# An antibody Fv against a DUF86 domain-containing protein

One aspartate, on a target loop just ahead of a helix, stands out at this site: in the starting model, the antibody meets it with a salt bridge, a backbone hydrogen bond and packing. The target is a DUF86 domain-containing protein from Verrucomicrobiota. All binding verdicts here come from predictions of the interface, and the structures too are computed rather than measured.

Target sequence: MKTEAKQRLLDALEACRAVEQFAQGKDFTAYQADEMLRAAVERKLEVIGEAFTKLADAEPELAERFPDFRKIVGLRNRIIHGYDTVDDEIIWDVVENKLPALRRQVEKFLK

Starting Fv: VH: QVQLVQSGAEVKKPGASVKVSCKASGYDILWNRMHWVRQAPGQGLEWMGYIFIILNKTEYNQKFKDRVTMTRDTSTSTVYMELSSLRSEDTAVYYCARGLTYYNPFDYWGQGTLVTVSS VL: DVVMTQSPLSLPVTLGQPASISCRSSQSLLAPNGITALHWFQQRPGQSPRRLIYKASNRDSGVPDRFSGSGSGTDFTLKISRVEAEDVGVYYCSQSVQNPLTFGGGTKVEIK

Structure prediction before any mutation:
Amino acid sequence: MKTEAKQRLLDALEACRAVEQFAQGKDFTAYQADEMLRAAVERKLEVIGEAFTKLADAEPELAERFPDFRKIVGLRNRIIHGYDTVDDEIIWDVVENKLPALRRQVEKFLK
Amino acid sequence: QVQLVQSGAEVKKPGASVKVSCKASGYDILWNRMHWVRQAPGQGLEWMGYIFIILNKTEYNQKFKDRVTMTRDTSTSTVYMELSSLRSEDTAVYYCARGLTYYNPFDYWGQGTLVTVSS
Amino acid sequence: DVVMTQSPLSLPVTLGQPASISCRSSQSLLAPNGITALHWFQQRPGQSPRRLIYKASNRDSGVPDRFSGSGSGTDFTLKISRVEAEDVGVYYCSQSVQNPLTFGGGTKVEIK
């Protein structure tokens, strides 16, 4: 594994952990009501998606070992196009149902 | 150039079912909802429900929940609304309309599909 | 259900003069994220509805600037600063704060 690829996975891992910390103890209603939380989560999803974009560019076979990465990159691409284009329900589904598994996969791989 | 093109007019008898299609172009339907809204002759607008395509999640107006089914075919960028056990009061123009986000609905509308239910 | 009440039901107008349509909701349309989920639509004779205003006051692309929306909470207004012949049709307000999404009964605008 190249040094660049390891750094991209570390960047993604740190961002996944941050999202889990930000969302701890919160539900979708609380997420919707908290503009600062929404902004922080969106920013970290951008970081995760950028990390996997760069990982796929550098080591495409390695990126394919993370089966959800294309959907995460797709979500990041919609977030960066910004204004009123991403439904909060999609973001919250990713936070609850995708990121914990992704974080564990990255942790295992980096061992 | 978002465009929603619906299937053609239908004439049905009471008790039958109708399935109306809505083909989207000019955007990726995966990330949005598609709503269905109907309008009886000379009447106002009545929301029937939506399908949230990426989640394959539906929400129906309780009035229709036992008779309406909304589905999607992402490979053809098409959504469907099926209304069963038709009655004469179901005679209406049926519209599909895009929901950009949950609180931003109905930004583009299909041309409408007239469904006539008569004996 | 959130009841949407429009007034007037019929609004005859003189070309070039202002027009105002009222919409009241039976409860607040303020969503948890601070958005006011109230929208305005125009339906010209024989056509599909067209959204004019979303989230109370945001004009959709391609909508003339003579159309404006205002209001908050439960009371909302659509204004046309100078009515043109092409503005004939039925106008609807709609809420999307909760299921079922509901529409007002409509206001028919016609030239006198």

Numbering is sequential along each chain. HC and LC mark the antibody's heavy and light chains, and unprefixed residues belong to the target. The aspartate is D87, part of an acidic stretch running from D84 to D93. Each step mutates the template, the best design so far, and is compared with it.

## CDR-H1 and CDR-H3

Step 1 makes HC W31L in CDR-H1, where the tryptophan lies against the helical residues G74, L75, R78 and I90. The mutation is predicted to be very harmful. No reliable pose emerges, perhaps because leucine is too small to cover that surface.

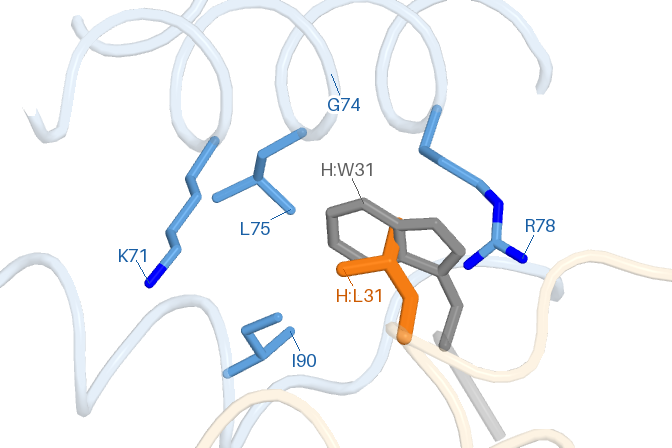
HC W31L near K71, G74, L75, R78 and I90, with the old side chain gray, the new one orange and target residues blue. In every panel, a dashed line is a polar contact in that particular model; some don't hold up in repeat predictions, and the text doesn't count them.

Step 2, HC R33S, replaces a CDR-H1 arginine that forms salt bridges with D87 and E89. By the model, this variant is far less likely to bind. Serine, probably too short, holds no stable contact. HC T101 leaves D87, HC L55 picks up I90, and HC E59 sits close to the like-charged E89.

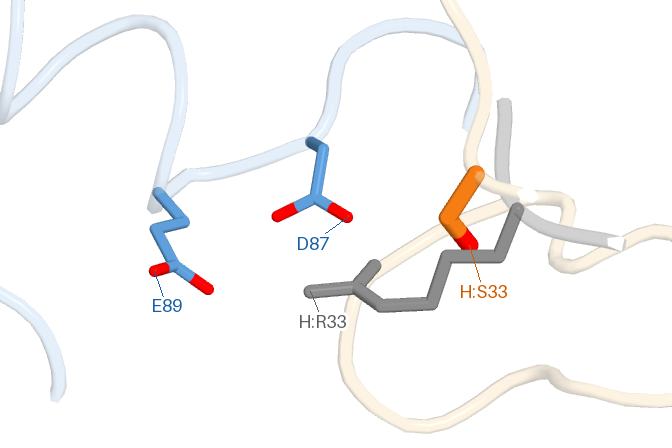
HC R33S with D87 and E89.

Step 3 tries HC W31F at the tryptophan covering G74, L75, R78 and I90. It is predicted to be harmful. Phenylalanine keeps R78 and I90 but loses G74 and L75, suggesting that a single ring cannot span the patch.

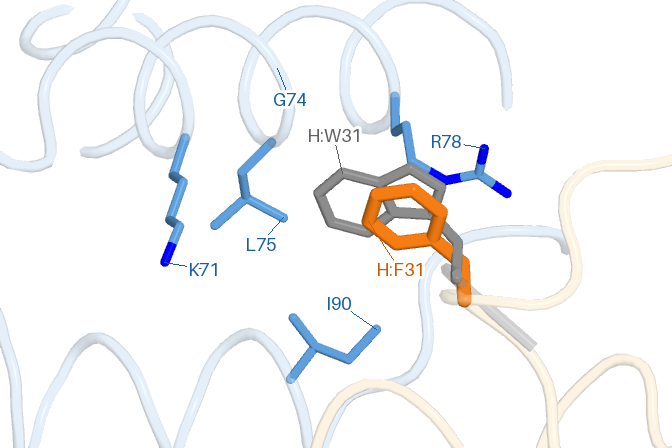
HC W31F with K71, G74, L75, R78 and I90.

In step 4, HC Y103Q changes a CDR-H3 tyrosine that only grazes Q32. The swap is predicted to be harmless, without being helpful. Glutamine finds no lasting partner, but there seems to be little to lose.

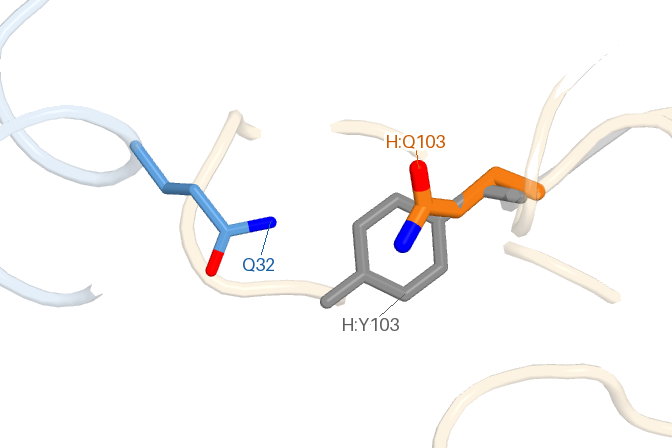
HC Y103Q with Q32.

Step 5 puts HC M33 in place of the arginine bridging D87 and E89 (HC R33M). The variant is about as likely to bind as the template, by the model. Methionine merely brushes D87, so the salt bridges appear dispensable here. Its long, flexible chain may fill the space much as arginine does.

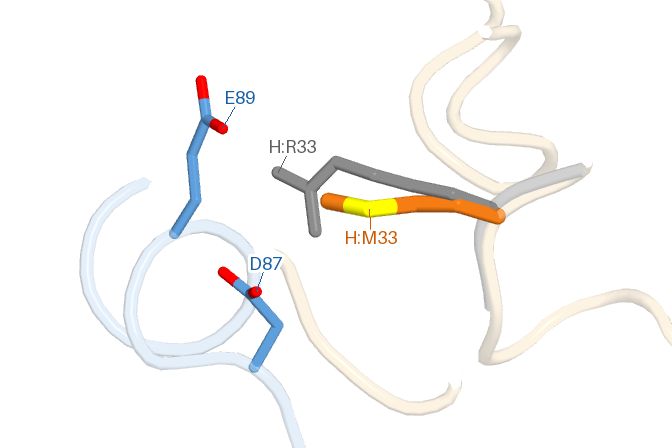
HC R33M with D87 and E89.

Step 6, HC R33D, reverses the charge facing D87 and E89. This is predicted to be severely harmful. The model settles on no dependable pose, plausibly because aspartate is both short and repelled by the two carboxylates.

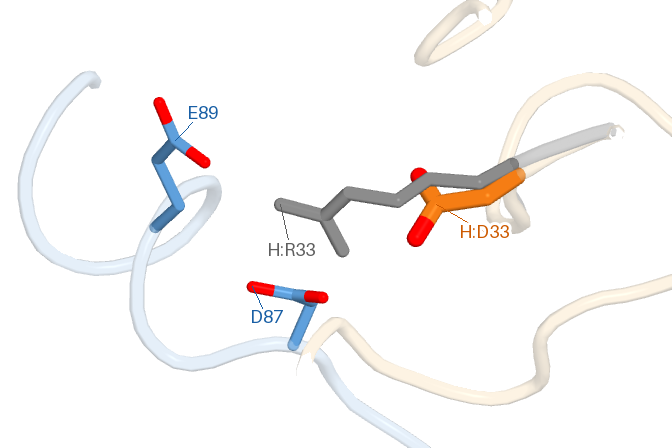
HC R33D laid onto the template's pose, with D87 and E89.

Step 7 exchanges the same salt-bridging arginine for a neutral amide, HC R33N. Binding becomes much less likely, by the model. Asparagine makes only a glancing contact with D87, as methionine does, so contacts alone do not separate them; length and hydrophobicity may.

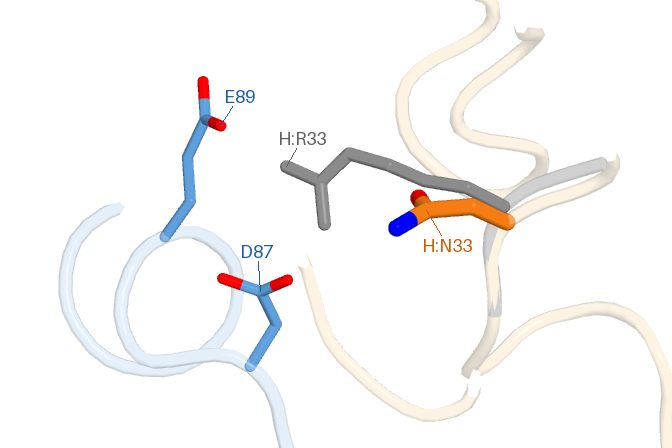
HC R33N with D87 and E89.

## Light-chain loops and their heavy-chain neighbours

Step 8 makes LC N33A in CDR-L1, where asparagine lightly touches Q32, R38 and D88. The prediction is that this is harmful. Alanine retains just a faint contact with R38, and a polar group may suit these polar surroundings better.

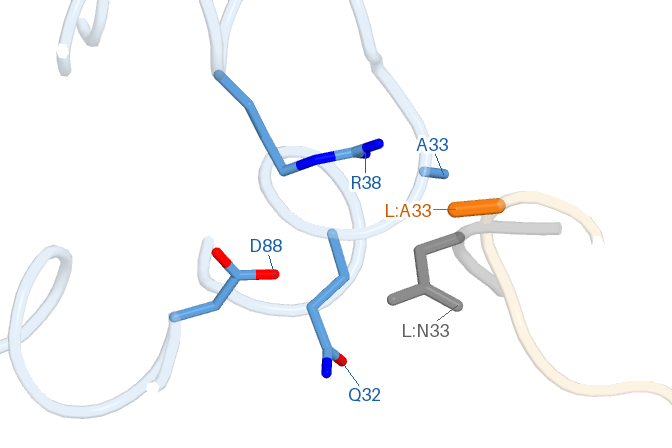
LC N33A with Q32, A33, R38 and D88.

Step 9, HC W31Y, replaces the tryptophan on G74, L75, R78 and I90. The model makes this variant less likely to bind. Like phenylalanine, tyrosine reaches only R78 and I90, so its hydroxyl apparently cannot stand in for a second ring.

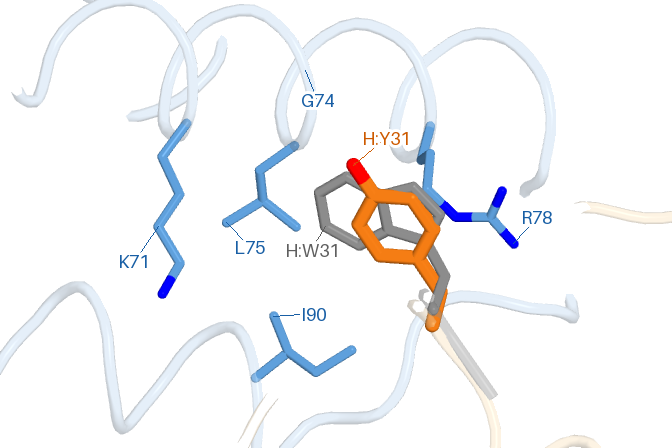
HC W31Y with K71, G74, L75, R78 and I90.

In step 10, HC L100I alters a CDR-H3 leucine that skims D84. It is predicted to be harmless, with no gain. Isoleucine skims D84 too, and the branching probably matters little for so marginal a contact.

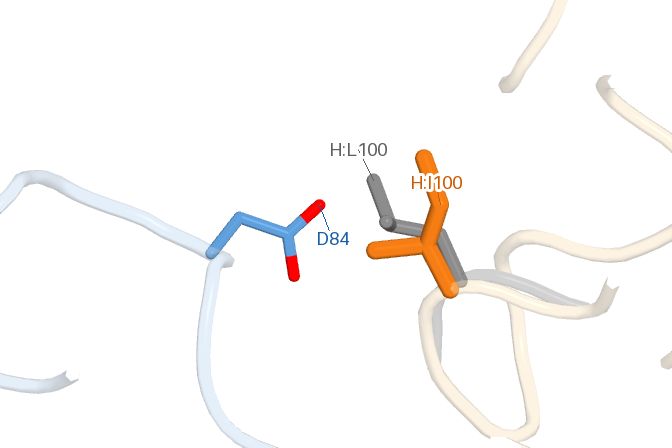
HC L100I with D84.

Step 11 makes LC N99D in CDR-L3, at an asparagine with no consistent target contact. The mutation is predicted to be helpful and enters the template. Aspartate has no consistent contact either, so the contacts leave the gain unexplained.

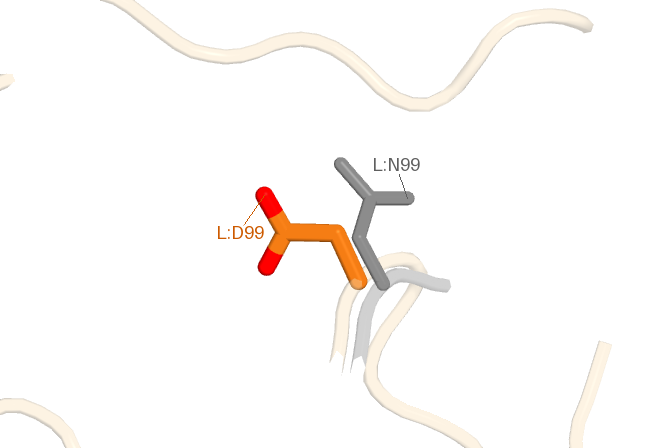
LC N99D, with no target residue close enough to be drawn.

## The surface around D87, E89 and I90

Step 12, HC R33F, puts a ring where arginine pairs with D87 and E89. By the model, the result is far less likely to bind. No convincing pose forms; a rigid, wide side chain may not fit where a flexible one does.

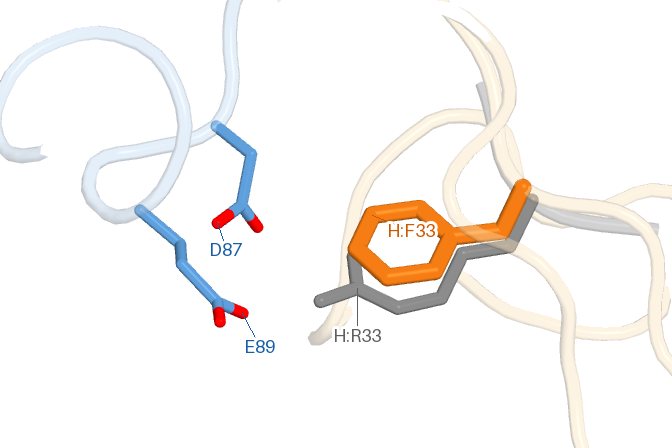
HC R33F with D87 and E89.

Step 13 tries HC R33Y at that same partner of D87 and E89. It is predicted to be strongly harmful. Tyrosine packs against D87 and hydrogen bonds to it, but the pose shifts and HC I54 loses a contact with K71. The ring seems to be accommodated at the expense of the wider fit.

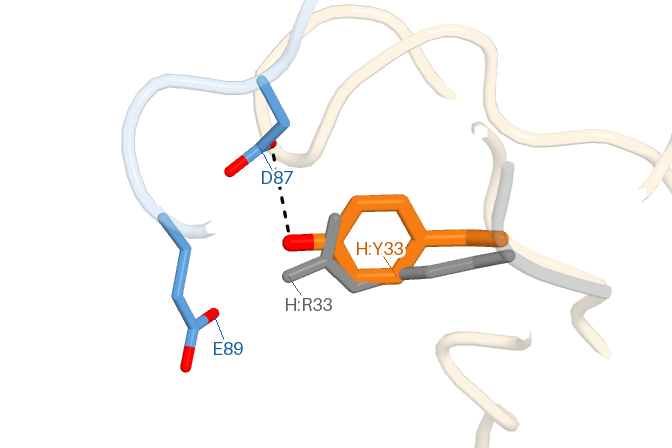
HC R33Y with D87 and E89.

Step 14, HC L55W, enlarges a CDR-H2 leucine resting on E89 and D93. This variant is less likely to bind, by the model. Tryptophan keeps both contacts and adds I90, while HC I54 comes away from K71, so the extra bulk may displace its neighbour.

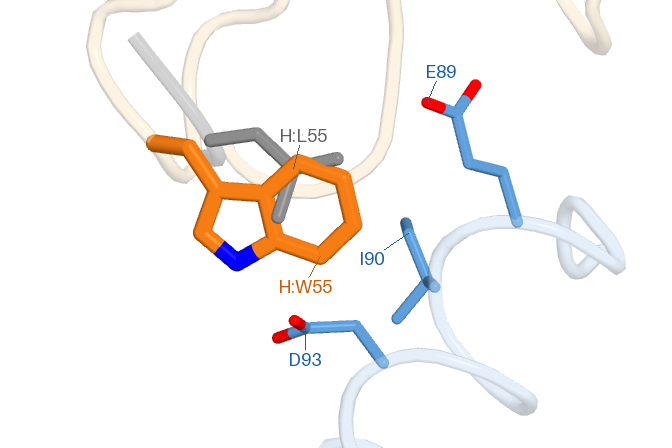
HC L55W with E89, I90 and D93.

Step 15 makes HC F52L in CDR-H2, where phenylalanine sits against D87, E89 and I90. Predicted to be helpful, it joins LC N99D in the template. Leucine keeps E89 and I90 but gives up D87, and HC L55 loses E89. New packing appears between HC W31 and K71, HC K57 and E89, and HC T101 and V86. The smaller side chain may let the surrounding loops settle closer.

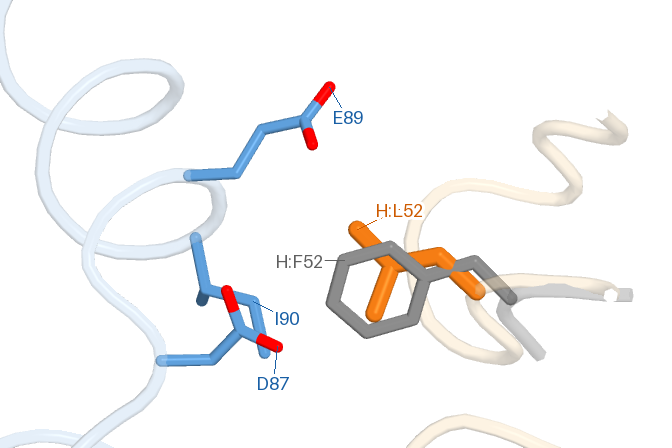
HC F52L with D87, E89 and I90.

## The edges near D84 and Q32

Step 16, HC N104S, shortens a CDR-H3 asparagine that hydrogen bonds to D84. The model finds it harmless, though no improvement. Serine makes no steady contact and HC T101 slips off V86, suggesting that neither interaction is decisive.

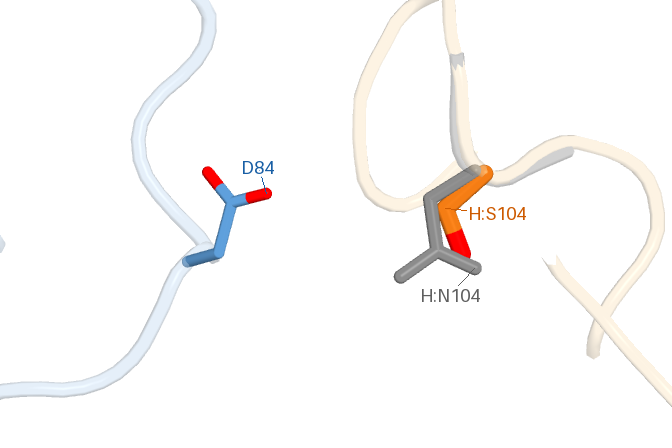
HC N104S with D84.

In step 17, LC N33S replaces the asparagine grazing Q32, R38 and D88. The variant is neither more nor less likely to bind, by the model. Serine brushes Q32, A33 and R38, and LC P32 gains packing on A33, while HC W31 loses K71 and HC T101 loses V86. The hydroxyl may preserve a polar character that alanine lacks.

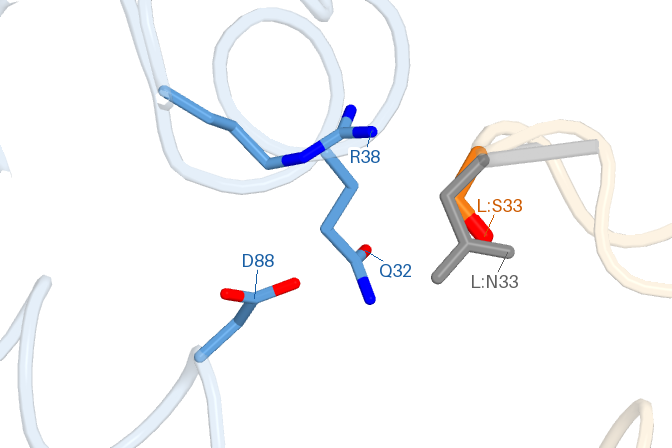
LC N33S with Q32, R38 and D88.

## What the target asks of a binder

The best design is the template from step 15, carrying LC N99D and HC F52L. By the model, it is far more likely to bind than the starting Fv, and its interface is confidently predicted.

Final Fv: VH: QVQLVQSGAEVKKPGASVKVSCKASGYDILWNRMHWVRQAPGQGLEWMGYILIILNKTEYNQKFKDRVTMTRDTSTSTVYMELSSLRSEDTAVYYCARGLTYYNPFDYWGQGTLVTVSS VL: DVVMTQSPLSLPVTLGQPASISCRSSQSLLAPNGITALHWFQQRPGQSPRRLIYKASNRDSGVPDRFSGSGSGTDFTLKISRVEAEDVGVYYCSQSVQDPLTFGGGTKVEIK

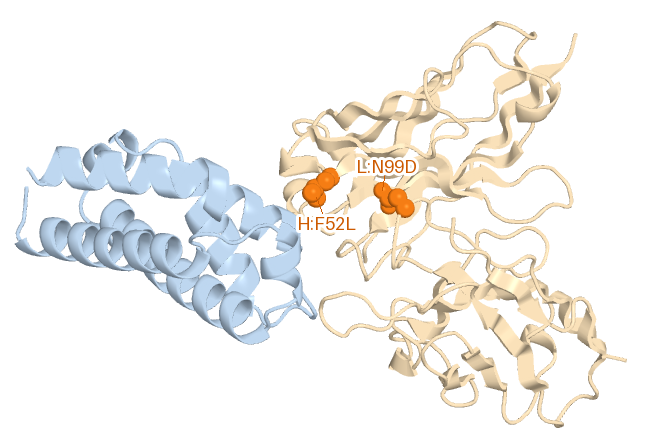
The final complex, with the target pale blue, the binder pale orange and the side chains at HC F52L and LC N99D as orange spheres.

The predictions favor an interface anchored in CDR-H1. HC position 31 calls for tryptophan, whose broad ring system covers K71, G74, L75, R78 and I90; single rings do worse, and leucine much worse. HC position 33, facing D87 and E89, calls for a long, flexible side chain. Arginine supplies salt bridges, yet methionine does about as well, while short, acidic and aromatic replacements are all predicted to be very harmful.

In CDR-H2, moderate size is favored: leucine over phenylalanine at HC 52, and leucine over tryptophan at HC 55. On the light chain, the model prefers a small polar residue to alanine at LC 33, and aspartate to asparagine at LC 99, the latter for no visible reason. HC 100, 103 and 104 each tolerate the one substitution tried, although HC Y103 hydrogen bonds to Q32 in the final model.

The salt bridges from HC K57 to E89 and LC K55 to D84, and the backbone hydrogen bond from HC Y102 to D87, persist but are untested. Overall, the predictions favor broad cover of the helical patch and flexible reach toward D87 and E89, without bulky rings crowding that pair.